Side-chain swaps in a minibinder against a Dialister GerMN domain-containing protein

Target, a GerMN domain-containing protein from Dialister: MKKIYLLGAAFLISLGITGCTPATTATPPASKPASTVEQQEKEVSLTIYRPTEDAMYLVPVTVKMKLKDDPPKAALAAMIADDRKQKYPILPKGLSVNTVKVKDGIATVDFSKELLNMDKSTTTEELFTAMTVNTLTEFPDIKEVKFLMNGKAITHLSGHSDMTRTFKRMNDIIKK

Starting binder, 75 residues: SEQDRQRRKIIKELVELLKNQVAGMTEAQMYALTMPYLLGTLEERGIQLPDPEIDRMIKRVVFMLQQYLKEQAAQ

Structure prediction before any mutation:
């Protein structure tokens, strides 16, 4: 039942022809060539968040990509890549996501050590937090987000925010 | 919306006004410098905003000033 919540991350229909859809979906698998890859990566649409040019708000951005698994981690990787392309990147160069573990509606995201290189400005910390939280809470089975860096609580970034708690979706910063 | 464009214009104007005055300032000092200019601009133009929106606008001016200083230091 709760796995159906992947609807928010990837349009459910894109996951293919599983037994949940009876005879109508049994047909297409034969159309794929029986080459070296038995399971095909499917193109999915994920929603990520990006600051507006003036950094007043976040806006949702749809990104299409081929996924094998782990849509929440893939969404954050796309968010980081998208940020690198902006005139004023929020996220530090070389930042990566080690893991995203979801349990009881809480996503625990573990960032690489490059997070320590993030600007310590109040706005940067707010946008980083909100970009991550709002991207992850687009997934219906994720209600709250907790932050780690290399498996540990983040104590070196908290110049302005308590990063040891969980965060719920931050709707007030999303542009209407 | 028109209000969003108006706010963005004010932010850009204040960044241009202040960018050469903020070298060596802390974030708190930039905030304190920006506040009277923003409040004066809003009053002059007859714009009333809730305090949380004023705070956010000041923070965004400060953020853009910090980006300007980073760009100057990278040269």

The site comprised the target loop from E53 to Y57, a helical stretch from T122 to L127, and nearby residues including Y88, I90, D119, I173 and K175. The binder faced it mainly with helix 3. All structures and effects here were computed, and none was confirmed by experiment. Each design made one swap in the baseline, meaning the best design up to that point.

1. E27P replaced a helix 2 glutamate that lay against target S121 and T122 and hydrogen-bonded to the side chain and backbone of T122. The swap probably impaired binding severely. The variant could not be placed reliably on the target. Proline cannot make those bonds and tends to distort helices, and either defect may have been responsible.

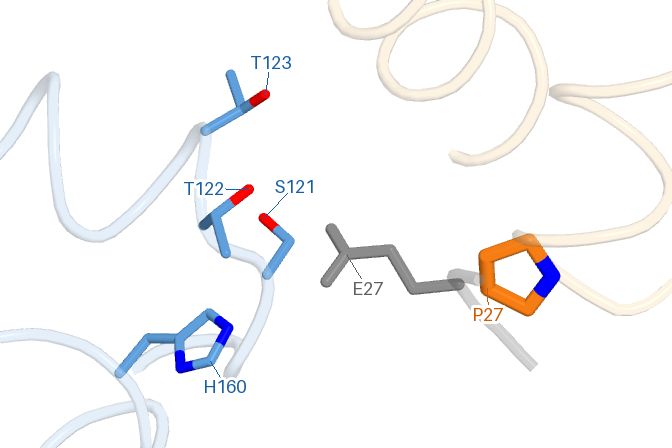
E27P near target S121 and T122, with the old side chain in gray, the new one in orange and target residues in blue. Only one of the repeated predictions is pictured each time, with dashes for its possible hydrogen bonds; the description keeps to bonds found in a majority of the models.

2. R60M changed a helix 3 arginine that contacted target A55, M56 and T123, hydrogen-bonded to T123 and the A55 backbone, and formed a salt bridge with target E126. Compared with the baseline, it was predicted to reduce affinity greatly. No dependable bound structure emerged. Methionine is long but uncharged and donates no side-chain hydrogen bonds, which suggested that the polar network mattered.

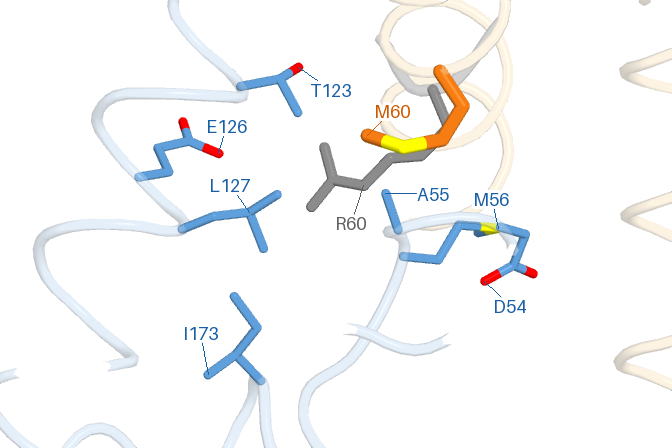
R60M with target A55, M56, T123 and E126.

3. F63R exchanged a helix 3 phenylalanine nestled among target A55, I90 and T123. The variant was predicted to bind the target far worse. Its position on the target was uncertain, but a charged group was probably ill suited to this largely nonpolar patch.

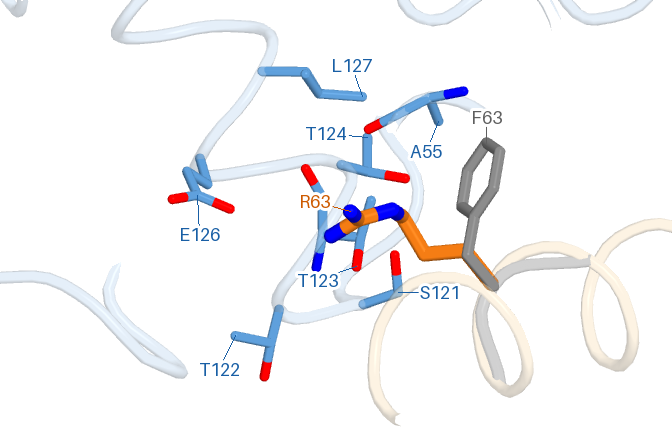
F63R laid onto the earlier design's pose, near target A55, T123 and L127.

4. R8S shortened a helix 1 arginine that touched target D54 and sat close to the like charge of target K175. The expected effect on affinity was strongly beneficial, and this design became the baseline. S8 stayed against D54 and formed a hydrogen bond with it. The gain may have come from that bond, from relief of the charge repulsion, or from both.

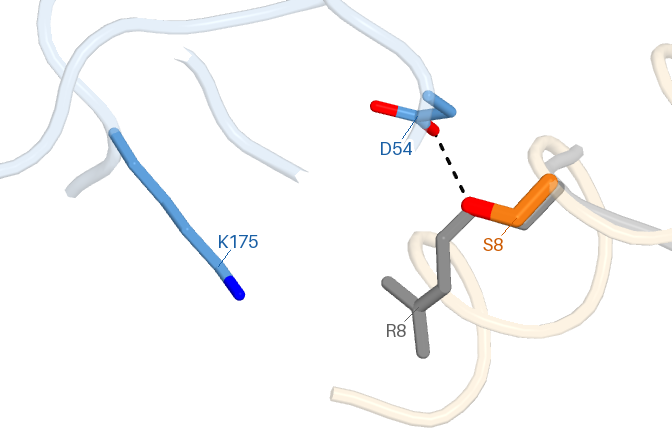
R8S beside target D54 and K175.

5. R60H replaced the helix 3 arginine that linked target A55, M56, T123 and E126. It probably weakened binding a great deal. As with methionine, the modelled complex was too uncertain to interpret. Histidine can form hydrogen bonds, but it is shorter and mostly neutral, so it likely could not both reach the target loop and pair with E126.

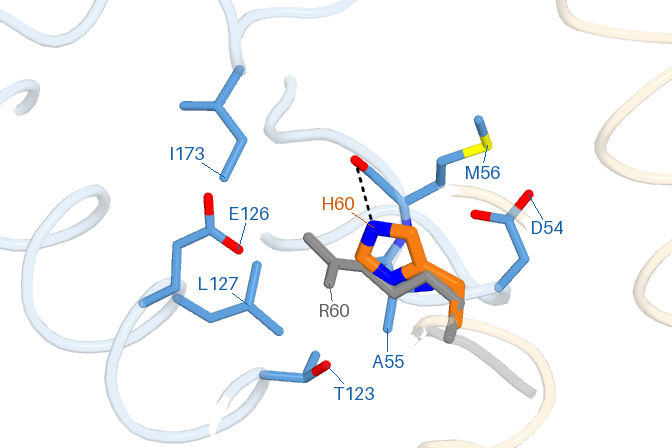
R60H with target A55, M56, T123 and E126.

6. E53I altered the binder's own E53, a helix 3 residue that only grazed target M56 and Y57. Relative to the baseline, it was predicted to enhance affinity, and it was carried forward with R8S. I53 made only marginal contact with M56, and a salt bridge between binder D4 and target K175 disappeared. These contacts did not explain the gain.

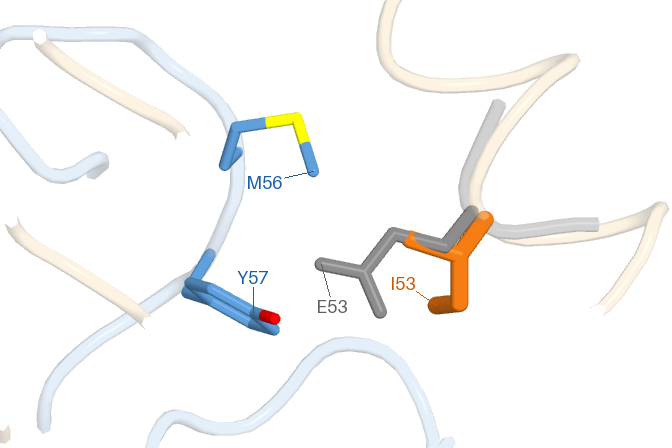
Binder swap E53I near target M56 and Y57.

7. R56N changed a helix 3 arginine that rested against target M56 and I173 and hydrogen-bonded to the M56 backbone. The variant bound far worse in the prediction. N56 merely brushed target M56 and E126, while binder D4 replaced binder R7 as the hydrogen-bond partner of target Y57. Asparagine was probably too short to maintain the backbone bond and the packing.

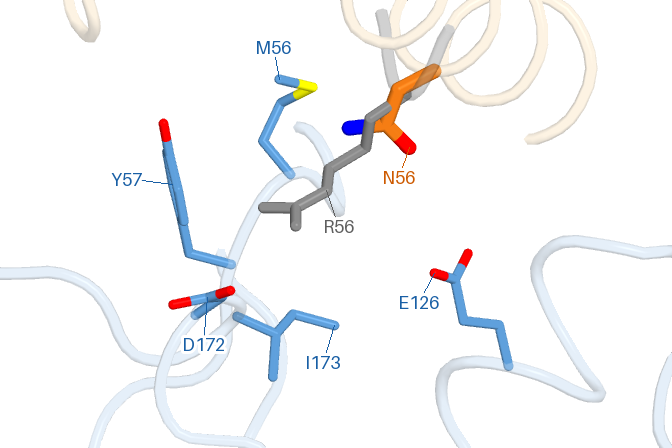
R56N among target M56, Y57, E126 and I173.

8. R56H put a ring in place of the same arginine, which had bridged target M56 and I173. The computed effect on affinity was detrimental. H56 kept both the contact with M56 and the bond to its backbone, but lost I173. Retaining that bond may explain why the penalty was milder than with asparagine.

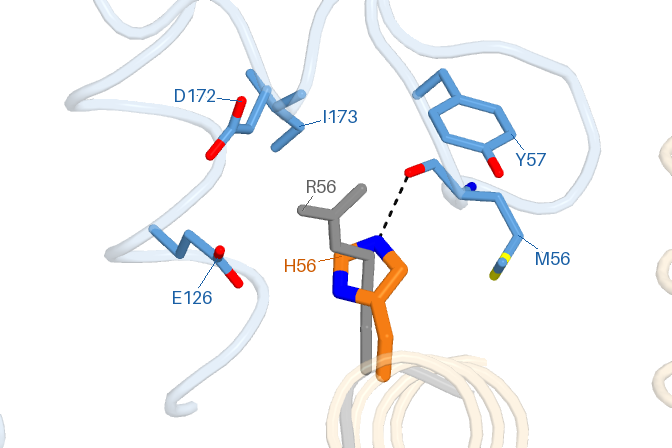
R56H with target M56, E126 and I173.

9. R56L substituted a nonpolar side chain for the arginine that bonded to the backbone of target M56. It probably impaired binding sharply. L56 still lay against M56, but the backbone bond and the I173 contact were gone, and target Y57 again switched from binder R7 to D4. Nonpolar contact with M56 was apparently not enough.

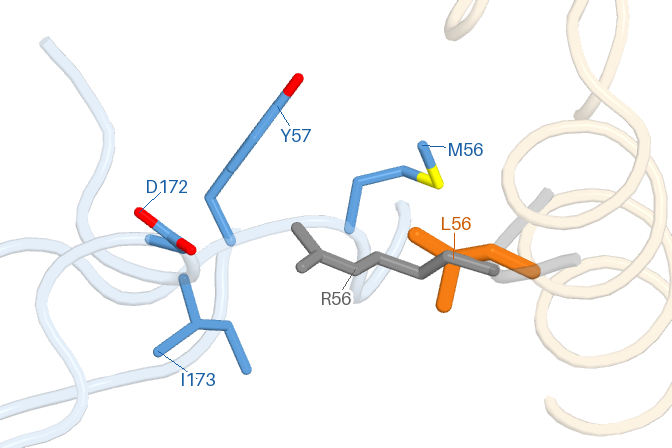
R56L beside target M56, Y57 and I173.

10. R56I placed a beta-branched residue where arginine had met target M56 and I173. Against the baseline, it was predicted to reduce affinity greatly, so R56 stayed. I56 touched M56 without a hydrogen bond. Binder D4 again engaged target Y57, but this time binder R7 kept its bond. This pointed to the lost arginine contacts as the shared cause at position 56.

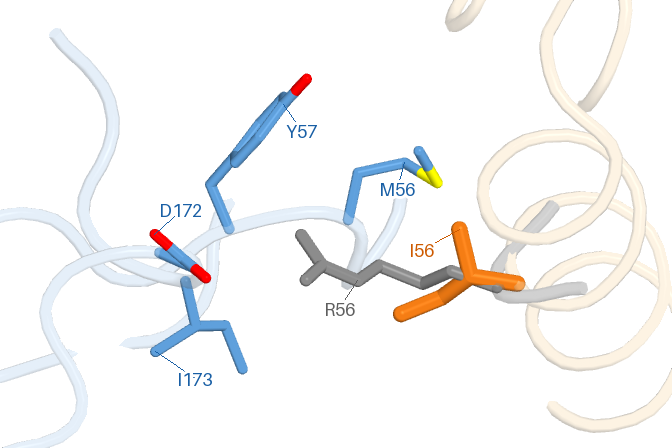
R56I beside target M56, Y57 and I173.

11. M64F replaced a helix 3 methionine that leaned on target D54. The variant was predicted to bind the target better and became the baseline. F64 kept that contact and also reached target A55 and Y88. The broad, rigid ring probably filled the space between the two target loops more fully.

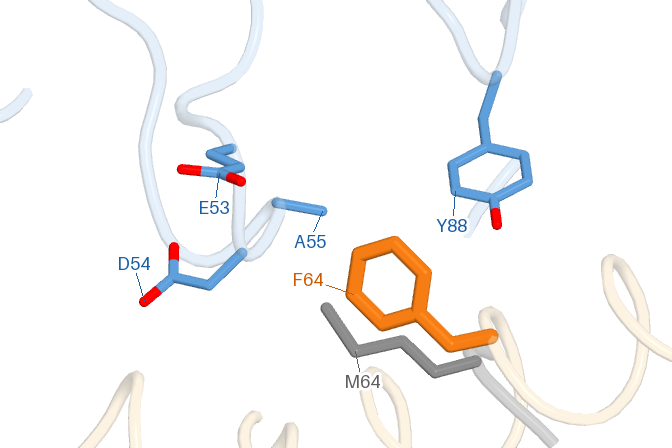
M64F among target D54, A55 and Y88.

12. E71L removed a helix 3 glutamate that hydrogen-bonded to target Y88. No appreciable effect on affinity was expected, and the swap was not kept. L71 scarcely reached Y88, while binder Q67 gained a hydrogen bond to target D119. The new bond may have offset the loss, or the original may have contributed little.

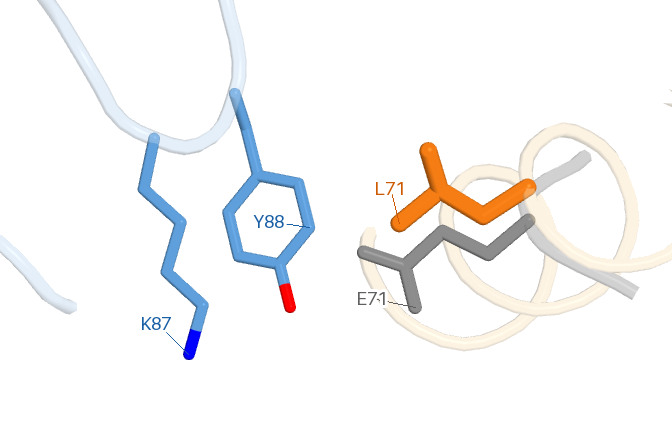
E71L near target K87 and Y88.

13. K70N exchanged a helix 3 lysine that lay against target D119 and formed a salt bridge with it. It probably made little difference to binding, and K70 was retained. N70 had only a glancing contact with D119. The bridge seemed dispensable, as is common when water competes for charged groups.

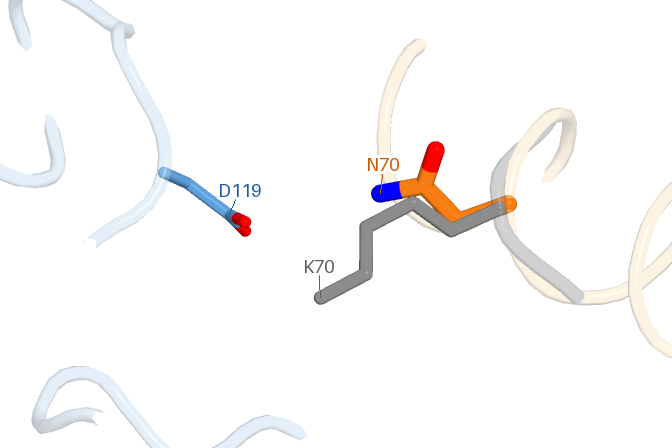
K70N beside target D119.

14. T41L changed a helix 2 threonine that had no persistent contact with the target. It was predicted to preserve the affinity of the baseline and was not adopted. L41 likewise formed no lasting contact, consistent with a position outside the interface.

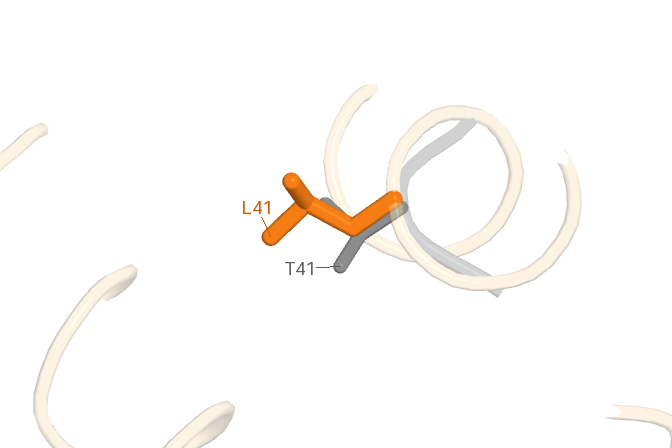
T41L, with no target residue near enough to be drawn.

15. F63K replaced the helix 3 ring that by then touched target A55, Y88, I90 and T123. The variant was modelled as binding far worse. K63 kept only T123. In addition, binder F64 lost its contacts with A55 and Y88, and binder K70 no longer nestled against target D119. The ring thus appeared both to cover a nonpolar patch and to keep its neighbours seated.

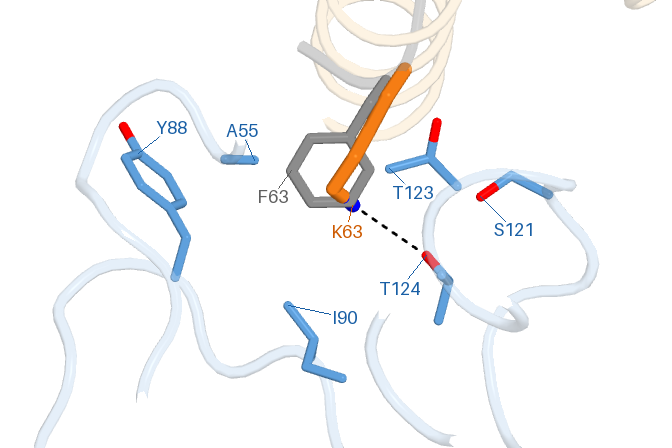
F63K among target A55, Y88, I90 and T123.

16. Q67N trimmed one methylene from a helix 3 glutamine that lay against target Y88. The expected effect on affinity was negligible, and the baseline stood. N67 still met Y88, so the shorter amide seemed to serve about equally well.

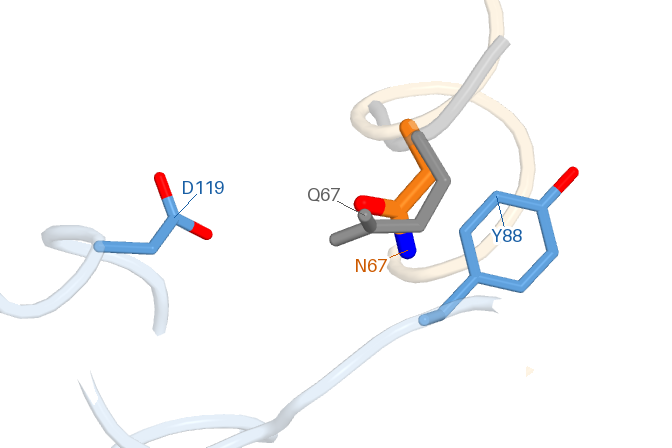
Q67N near target Y88 and D119.

The best design overall was R8S+E53I+M64F, which had a confidently modelled interface and was predicted to bind far better than the start.

Final binder: SEQDRQRSKIIKELVELLKNQVAGMTEAQMYALTMPYLLGTLEERGIQLPDPIIDRMIKRVVFFLQQYLKEQAAQ

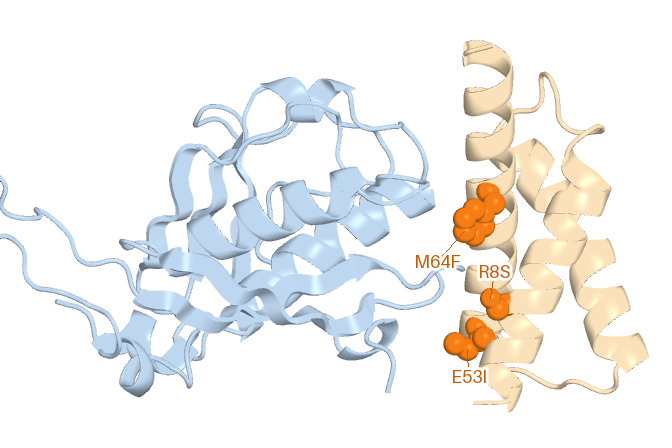
The whole final complex, with the target in pale blue, the binder in pale orange and the side chains of R8S+E53I+M64F as orange spheres.

The predictions favored an interface carried by binder R56, R60 and F63 on helix 3. Arginine was preferred at 56, where it bonded to the backbone of target M56, and at 60, where it joined target A55, T123 and E126. Aromatic rings suited 63 and 64, against target A55 and Y88. Serine was favored over arginine at binder position 8, near target D54 and K175, and isoleucine over glutamate at binder position 53, for unclear reasons. Binder E27 was worth keeping beside target T122, although it was compared only with proline.

The predictions disfavored that proline, a positive charge at 63, and every shorter or nonpolar replacement tried at 56 and 60. Binder positions 41, 67, 70 and 71 each tolerated the one swap tried, making them the likeliest places to vary with little cost in predicted affinity.